# Nanobody substitutions against a bacterial sulfotransferase family protein

Target, a bacterial sulfotransferase family protein: MSKVFGIGWAKTGTSTLGKCFEILGFDHQSQNLGLAKDLAKPDLSRIMALAQEKETFEDWPWIILYKELDQAFPGSRFILTQREPDQWIRSYKNMLANQGGESEELNEIRRILYGLPFPQVSREAMIQRYRRHNDEVTDYFRDRSDSLLVVNWGKGDGWKELCEFLDKPIPAQPFPHTNKGKYYRKTISSRVQNKLRAWLK

Starting nanobody, numbered sequentially along its chain: QLQLVESGGGLVQAGGSLRLSCTASGSSLRMGWFRQGPGKEREFVAYISSYNDYTYYADSVKGRFTISRDNAKNTLYLQMNSLKSEDTAVYYCAANFIFGIENAVWGKGTRVTVSS

Computed backbone of the complex, before any changes:
């Protein structure tokens, strides 16, 4: 079964993309911190088992696995959400200040994902890693442009671009704008709830 | 279709060093080294990820062996230092093991013998 993977870096509108998948009626899987720890291990079986059960994905651990996911699920589609780098780094640093920026557990995963010495990383190194990911994704799909959608929600991309790519009718609902504070806080709350559920098991 | 060819095996005295190479016929994801000693089952040695070259080692080789890759040459390396007689094995290169070893691409192996 073909899948749809959001592979944009955190703070590029991945929450907006996840909301769009839910509005379009997909069986959606967002971030999974428990499975992100498996990125340090040779065996991705748990990650791939969840990928088999769901239709759409975004955030951790899906971002850096686009090559493995492409190999595991032939015919899948990929969506690279982007922002201007200066806007991105400001939003990312604000997220770290408010959400586990000092957590060694999360920083171990960040070191694996980004290849940077979290928590001690420079603005320049972060921007370079952000650009490198986007360039590498674009290069990987250069001969298969029908498999990759590149969007910037802040530059006016929305339902038209997304629904044409997914072969879905445009919903009656207006395009969600989770990057505008109100919607962002709802998405953050969902992440916190997921962490609490993991701890209570 | 993807093919892996190991090289660099040989006879070496305990305490010595050896460097193994594995050349892939094309780009590969998730590469690693496994080994099979006399009368033993094949066991994991070292892994390097497709993302940021993250590495992982079996406890028995940690601190003595170093895995690395050169993507321009499609080549995986295993630097083996402070070799012990229990490191005697056929060493196998593996690639693309996403669901564990059952779906991996395997090389034919290269023999390493560590003498006392």

All structures and binding outcomes described here are computed predictions, and none comes from an experiment.

## The edges of the site and the helical face

Round 1 introduces N52->Q and Y54->L into the binder. N52 hydrogen-bonds to the target's R132 and the backbone of its I112 and L113, while Y54 rests against target A40 and I112. The pair is predicted to be tolerated without benefit, so the starting design remains the incumbent. Q52 keeps only the L113 hydrogen bond. L54 preserves the tyrosine's contacts, suggesting that an aliphatic side chain can serve there.

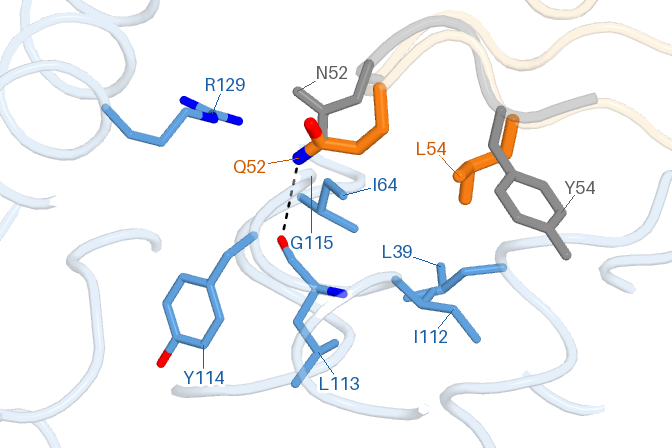
N52->Q and Y54->L near target I112, L113 and G115, with old side chains gray, new ones orange and target residues blue. The close-ups each come from a single predicted structure, whose polar contacts are dashed; the text counts only contacts that most of the models share.

Round 2 combines L29->E with Y51->V. L29 lies against target K67, E68 and Q71. Y51 sits among target L39, I64, L65 and I112 and hydrogen-bonds to the L39 backbone. The variant ranks lower than the incumbent. E29 forms a salt bridge with K67, but V51 reaches only I64. The new charge pair probably cannot compensate for an underfilled hydrophobic pocket.

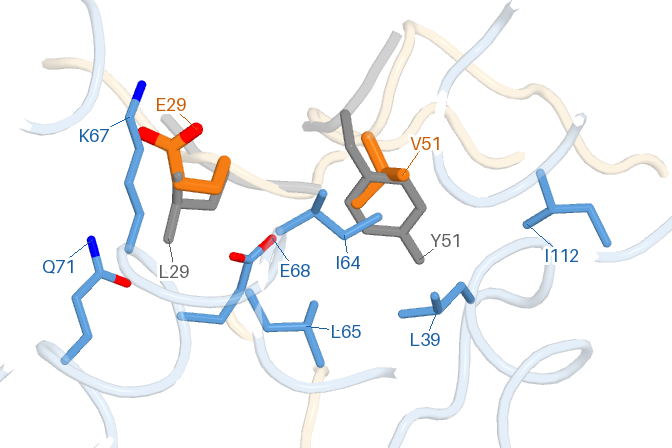
L29->E and Y51->V with target L39, I64, K67 and E68.

In round 3, S50->G replaces a serine hydrogen-bonded to target E68, and I98->L alters a residue touching target M48, E68 and Q71. Together they are predicted to be severely damaging. L98 retains those contacts and adds a backbone hydrogen bond with target S45, whereas G50 makes no lasting contact. Loss of the serine hydroxyl, perhaps with added loop flexibility, is the likelier cause.

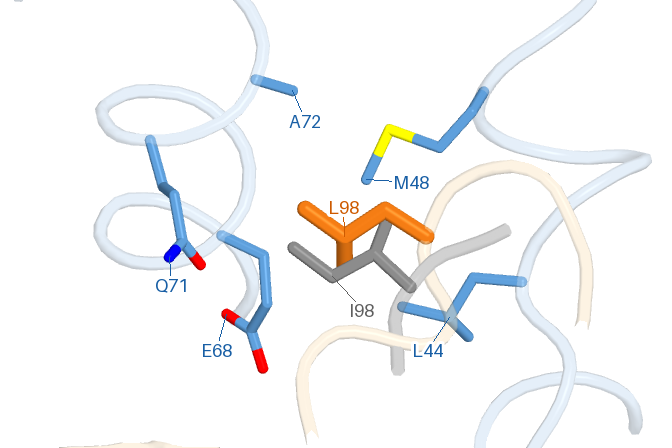
I98->L beside target M48, E68 and Q71.

Round 4 tests L29->Q and G100->R. The leucine spans target K67, E68 and Q71, and the glycine only grazes target D43 and S45. The calculation disfavors this pair. Q29 holds K67 alone, R100 finds no stable partner, and binder R30 loses its hydrogen bond to the target K41 backbone. A polar side chain at 29 may cover the helix less effectively than leucine.

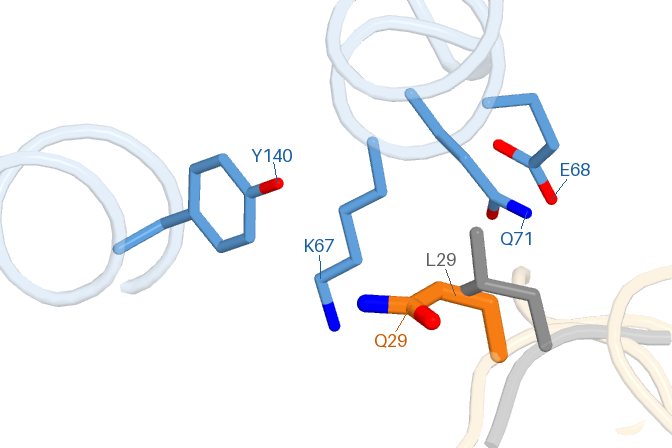
L29->Q beside target K67, E68 and Q71.

Round 5 makes Y51->F, removing the hydroxyl from the tyrosine bonded to target L39, and N96->T, at a residue in marginal contact with target Q71. The substitutions are predicted to diminish binding. F51 stays in the pocket but loses the hydrogen bond and the contact with target L65. This suggests that the hydroxyl helps seat the ring, although T96 may also contribute.

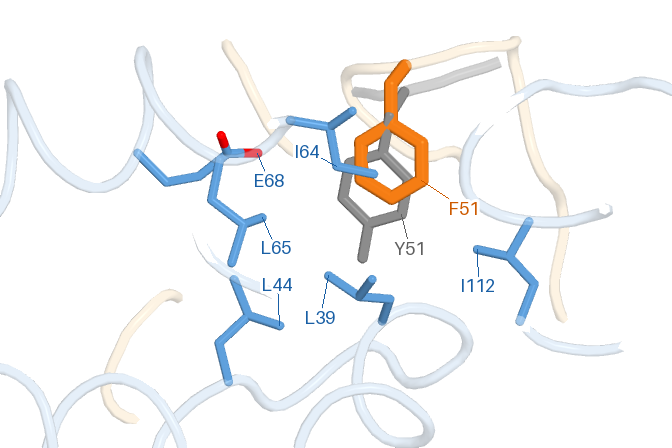
Y51->F among target L39, I64, L65 and I112.

Round 6 pairs S50->G with N52->I. Both original residues form hydrogen bonds, S50 to target E68 and N52 to target I112, L113 and R132. The variant ranks far lower. It cannot be placed reliably on the target, so there are no new contacts to interpret. Removing neighboring polar anchors plausibly leaves this binder loop poorly positioned.

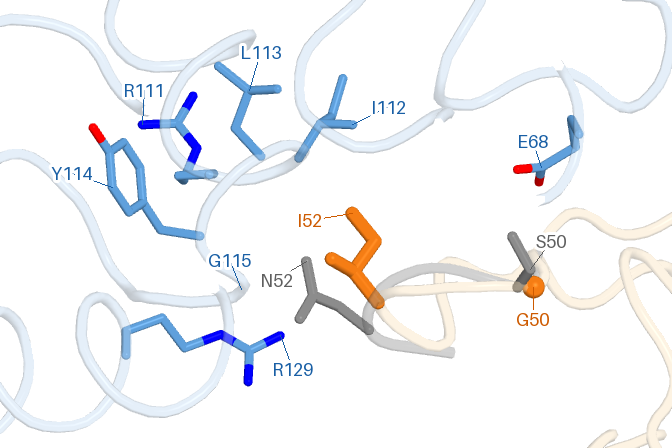
S50->G and N52->I with target E68, I112, L113 and G115.

## The helix surface at target K67, E68 and Q71

Round 7 introduces L29->F, facing target K67, E68 and Q71, and F99->S, replacing a ring that touches target M48. The pair is predicted to boost binding, and both substitutions pass into the new incumbent. F29 keeps the leucine's partners, S99 meets target S45, and the backbone of binder N96 gains a hydrogen bond to Q71. Some contacts lapse, including that of binder F97 with target P42. A broad aromatic ring may cover the helix better, but neither substitution is tested alone.

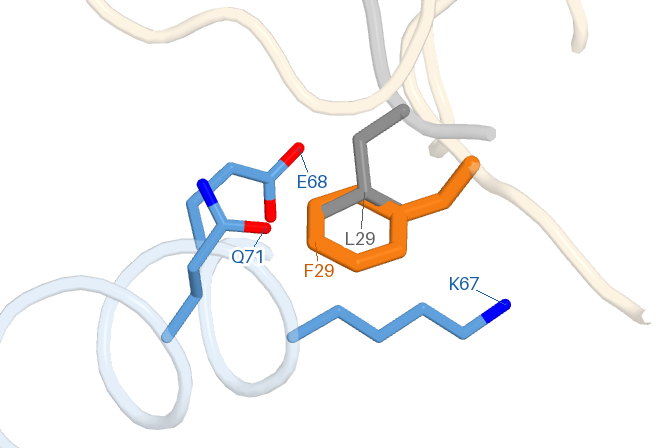
L29->F against target K67, E68 and Q71.

Round 8 applies F29->K and N96->Q, changing the ring on that helix and the residue whose backbone bonds to target Q71. The calculation strongly disfavors the result and yields no dependable arrangement of the complex. Lysine could be repelled by target K67, and glutamine could disturb its own loop, but both explanations are conjecture.

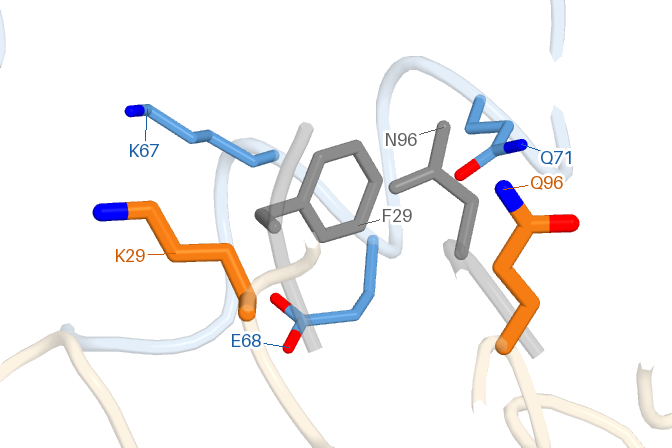
F29->K and N96->Q near target K67, E68 and Q71.

## Target E68 and the adjoining pocket

Round 9 combines S50->H with I98->K. In the incumbent, S50 bonds to target E68, while I98 touches target M48 and E68 and shares a backbone hydrogen bond with target L44. Predicted binding falls sharply. H50 scarcely reaches E68, and K98 exchanges E68 for target A72. Binder Y51 also loses its hold on target L39, suggesting that a larger residue at 50 displaces its neighbor.

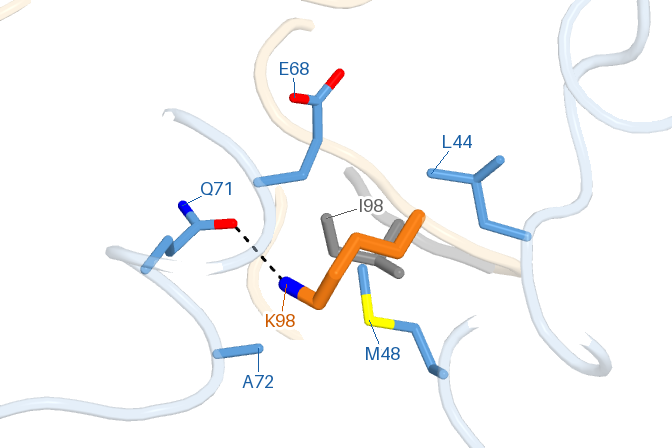
I98->K with target L44, M48, E68 and A72.

In round 10, S50->L again replaces the serine bonded to target E68, and F97->Y extends a ring that only skims target P42. This design ranks far below the incumbent. Y97 gains firmer contact with P42, but L50 has no steady partner, and binder Y51 shifts from target L39 toward Y66 and K67. The peripheral gain apparently cannot offset disruption at the center.

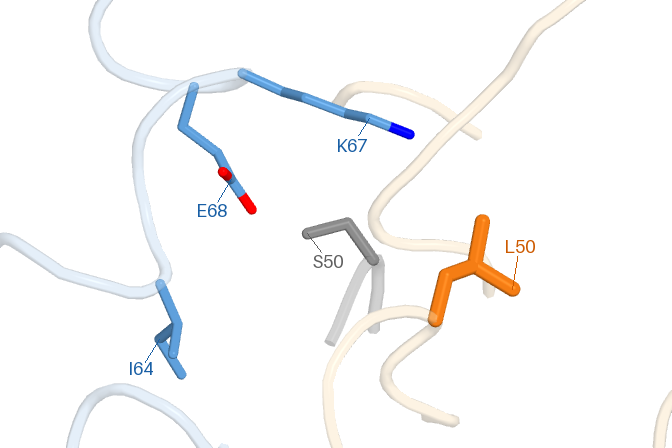
S50->L near target I64, K67 and E68.

Round 11 joins F29->Y, at the ring covering target K67, E68 and Q71, with S50->I, at the hydrogen-bond partner of E68. The combination is predicted to be highly damaging. Y29 retains only K67, I50 just brushes target R132, and binder Y51 again separates from target L39. The same loss with histidine, leucine and isoleucine suggests limited room at 50, while the glycine variants suggest that small size alone is insufficient.

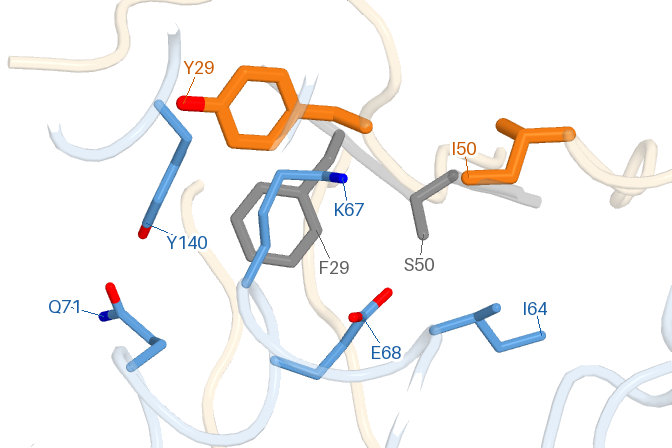
F29->Y and S50->I with target I64, K67, E68 and Q71.

## The loop around target P42

Round 12 tests Y56->I and I98->Y. Y56 lies against target P42, and I98 engages target L44, M48 and E68. The variant ranks lower. I56 moves to target A40 and K41, and Y98 adds hydrogen bonds to target Q71 and the S45 backbone. Meanwhile, binder N96 loses Q71 and binder S99 loses S45. With both gains and losses, the contacts do not clearly explain the decline.

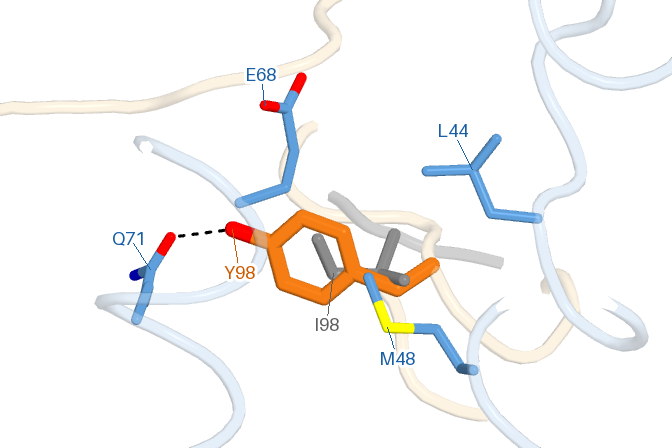
I98->Y beside target L44, M48, E68 and Q71.

Round 13 makes R30->H and Y47->N. R30 bonds to the target P42 backbone and touches target L44 and E68, while Y47 covers target K41 and P42. The pair is predicted to diminish binding greatly. H30 keeps the hydrogen bond but misses E68, N47 makes only faint contact, and binder Y51 leaves target L39 and L65. The shorter side chains probably give less support against the loop, letting the binder shift.

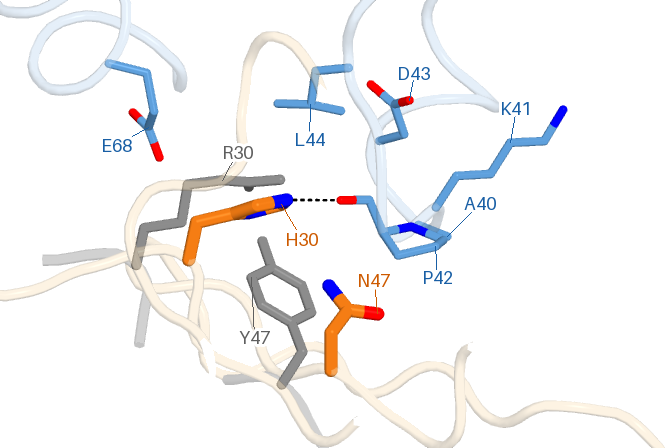
R30->H and Y47->N around target K41, P42, L44 and E68.

## The periphery, pocket and loop

Round 14 introduces S28->T and N103->D. S28 has no persistent target contact, and N103 barely reaches target Q71. The pair is predicted to be advantageous, and the incumbent now carries both. Neither new residue contacts the target steadily, but binder R30 gains a salt bridge with target E68, and binder Y51 regains contact with target I112. The benefit seems indirect, perhaps arising from loop conformation or charge, and cannot be assigned to either substitution.

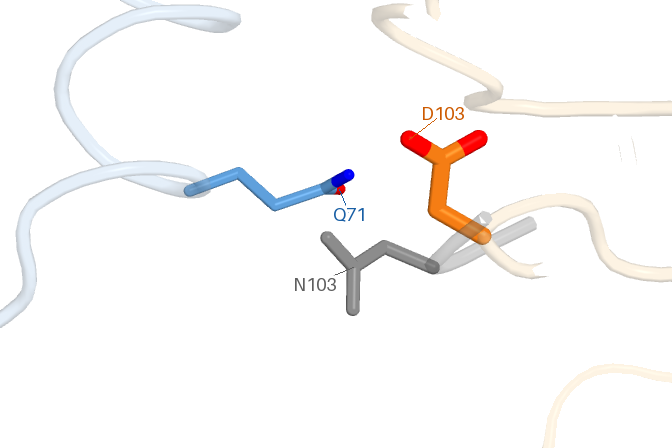
N103->D near target Q71.

Round 15 combines Y47->R, at the ring against target K41 and P42, with Y51->F, at the pocket tyrosine bonded to target L39. The design ranks far lower, and no trustworthy binding geometry emerges. Y51->F accompanies a milder decline in round 5, so arginine near the positively charged K41 may add a penalty, although the designs also differ elsewhere.

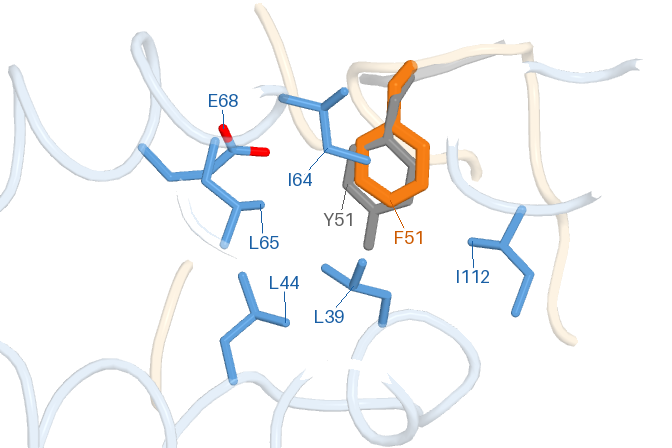
Y51->F with target L39, I64, L65 and I112.

Round 16 tests I98->L and G100->P. I98 touches target M48 and E68 and bonds to the target L44 backbone, whereas G100 has no regular partner. The ranking is essentially unchanged, and the incumbent stays. L98 keeps those interactions and adds target A72, while P100 meets target D43. These gains may be balanced by loss of the salt bridge from binder R30 and of the contact between binder S99 and target S45.

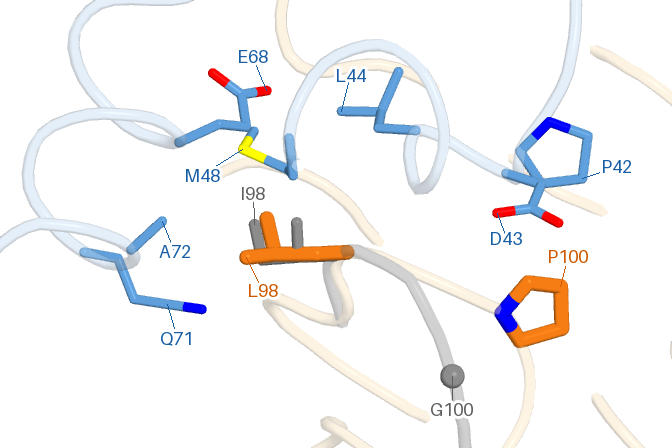
I98->L and G100->P with target D43, L44, M48 and A72.

## The interface as a whole

The best design comes from round 14 and carries S28->T, L29->F, F99->S and N103->D. It ranks far higher than the starting nanobody, and its interface is predicted with confidence.

Final sequence: QLQLVESGGGLVQAGGSLRLSCTASGSTFRMGWFRQGPGKEREFVAYISSYNDYTYYADSVKGRFTISRDNAKNTLYLQMNSLKSEDTAVYYCAANFISGIEDAVWGKGTRVTVSS

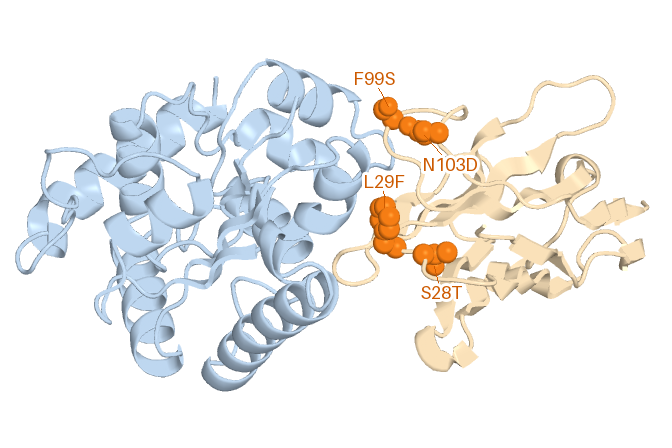
The final complex, with the target pale blue, the binder pale orange and side chains that differ from the start as orange spheres.

The predictions favor a binder centered on S50 and Y51, although paired substitutions make each positional preference an inference. Position 50 appears to need a small hydrogen-bond donor for target E68. Position 51 suits tyrosine, whose ring fills the hydrophobic pocket while its hydroxyl reaches the target L39 backbone. A polar amide at 52 supplies hydrogen bonds around target L113, and either tyrosine or leucine serves at 54.

Around this center, the calculations favor phenylalanine at 29 against the target helix, arginine at 30 linking target P42 and E68, and tyrosines at 47 and 56 against target K41 and P42. Isoleucine or leucine at 98 suits target M48. Serine at 99, threonine at 28 and aspartate at 103 belong to favored pairs, with their individual contributions unresolved.

The predictions argue against glycine or bulky residues at 50, shortening Y51 or removing its hydroxyl, charged or more polar replacements at 29, and giving up the ring at 47. They also caution that a new salt bridge or hydrogen bond need not improve a design when established contacts are lost along the way.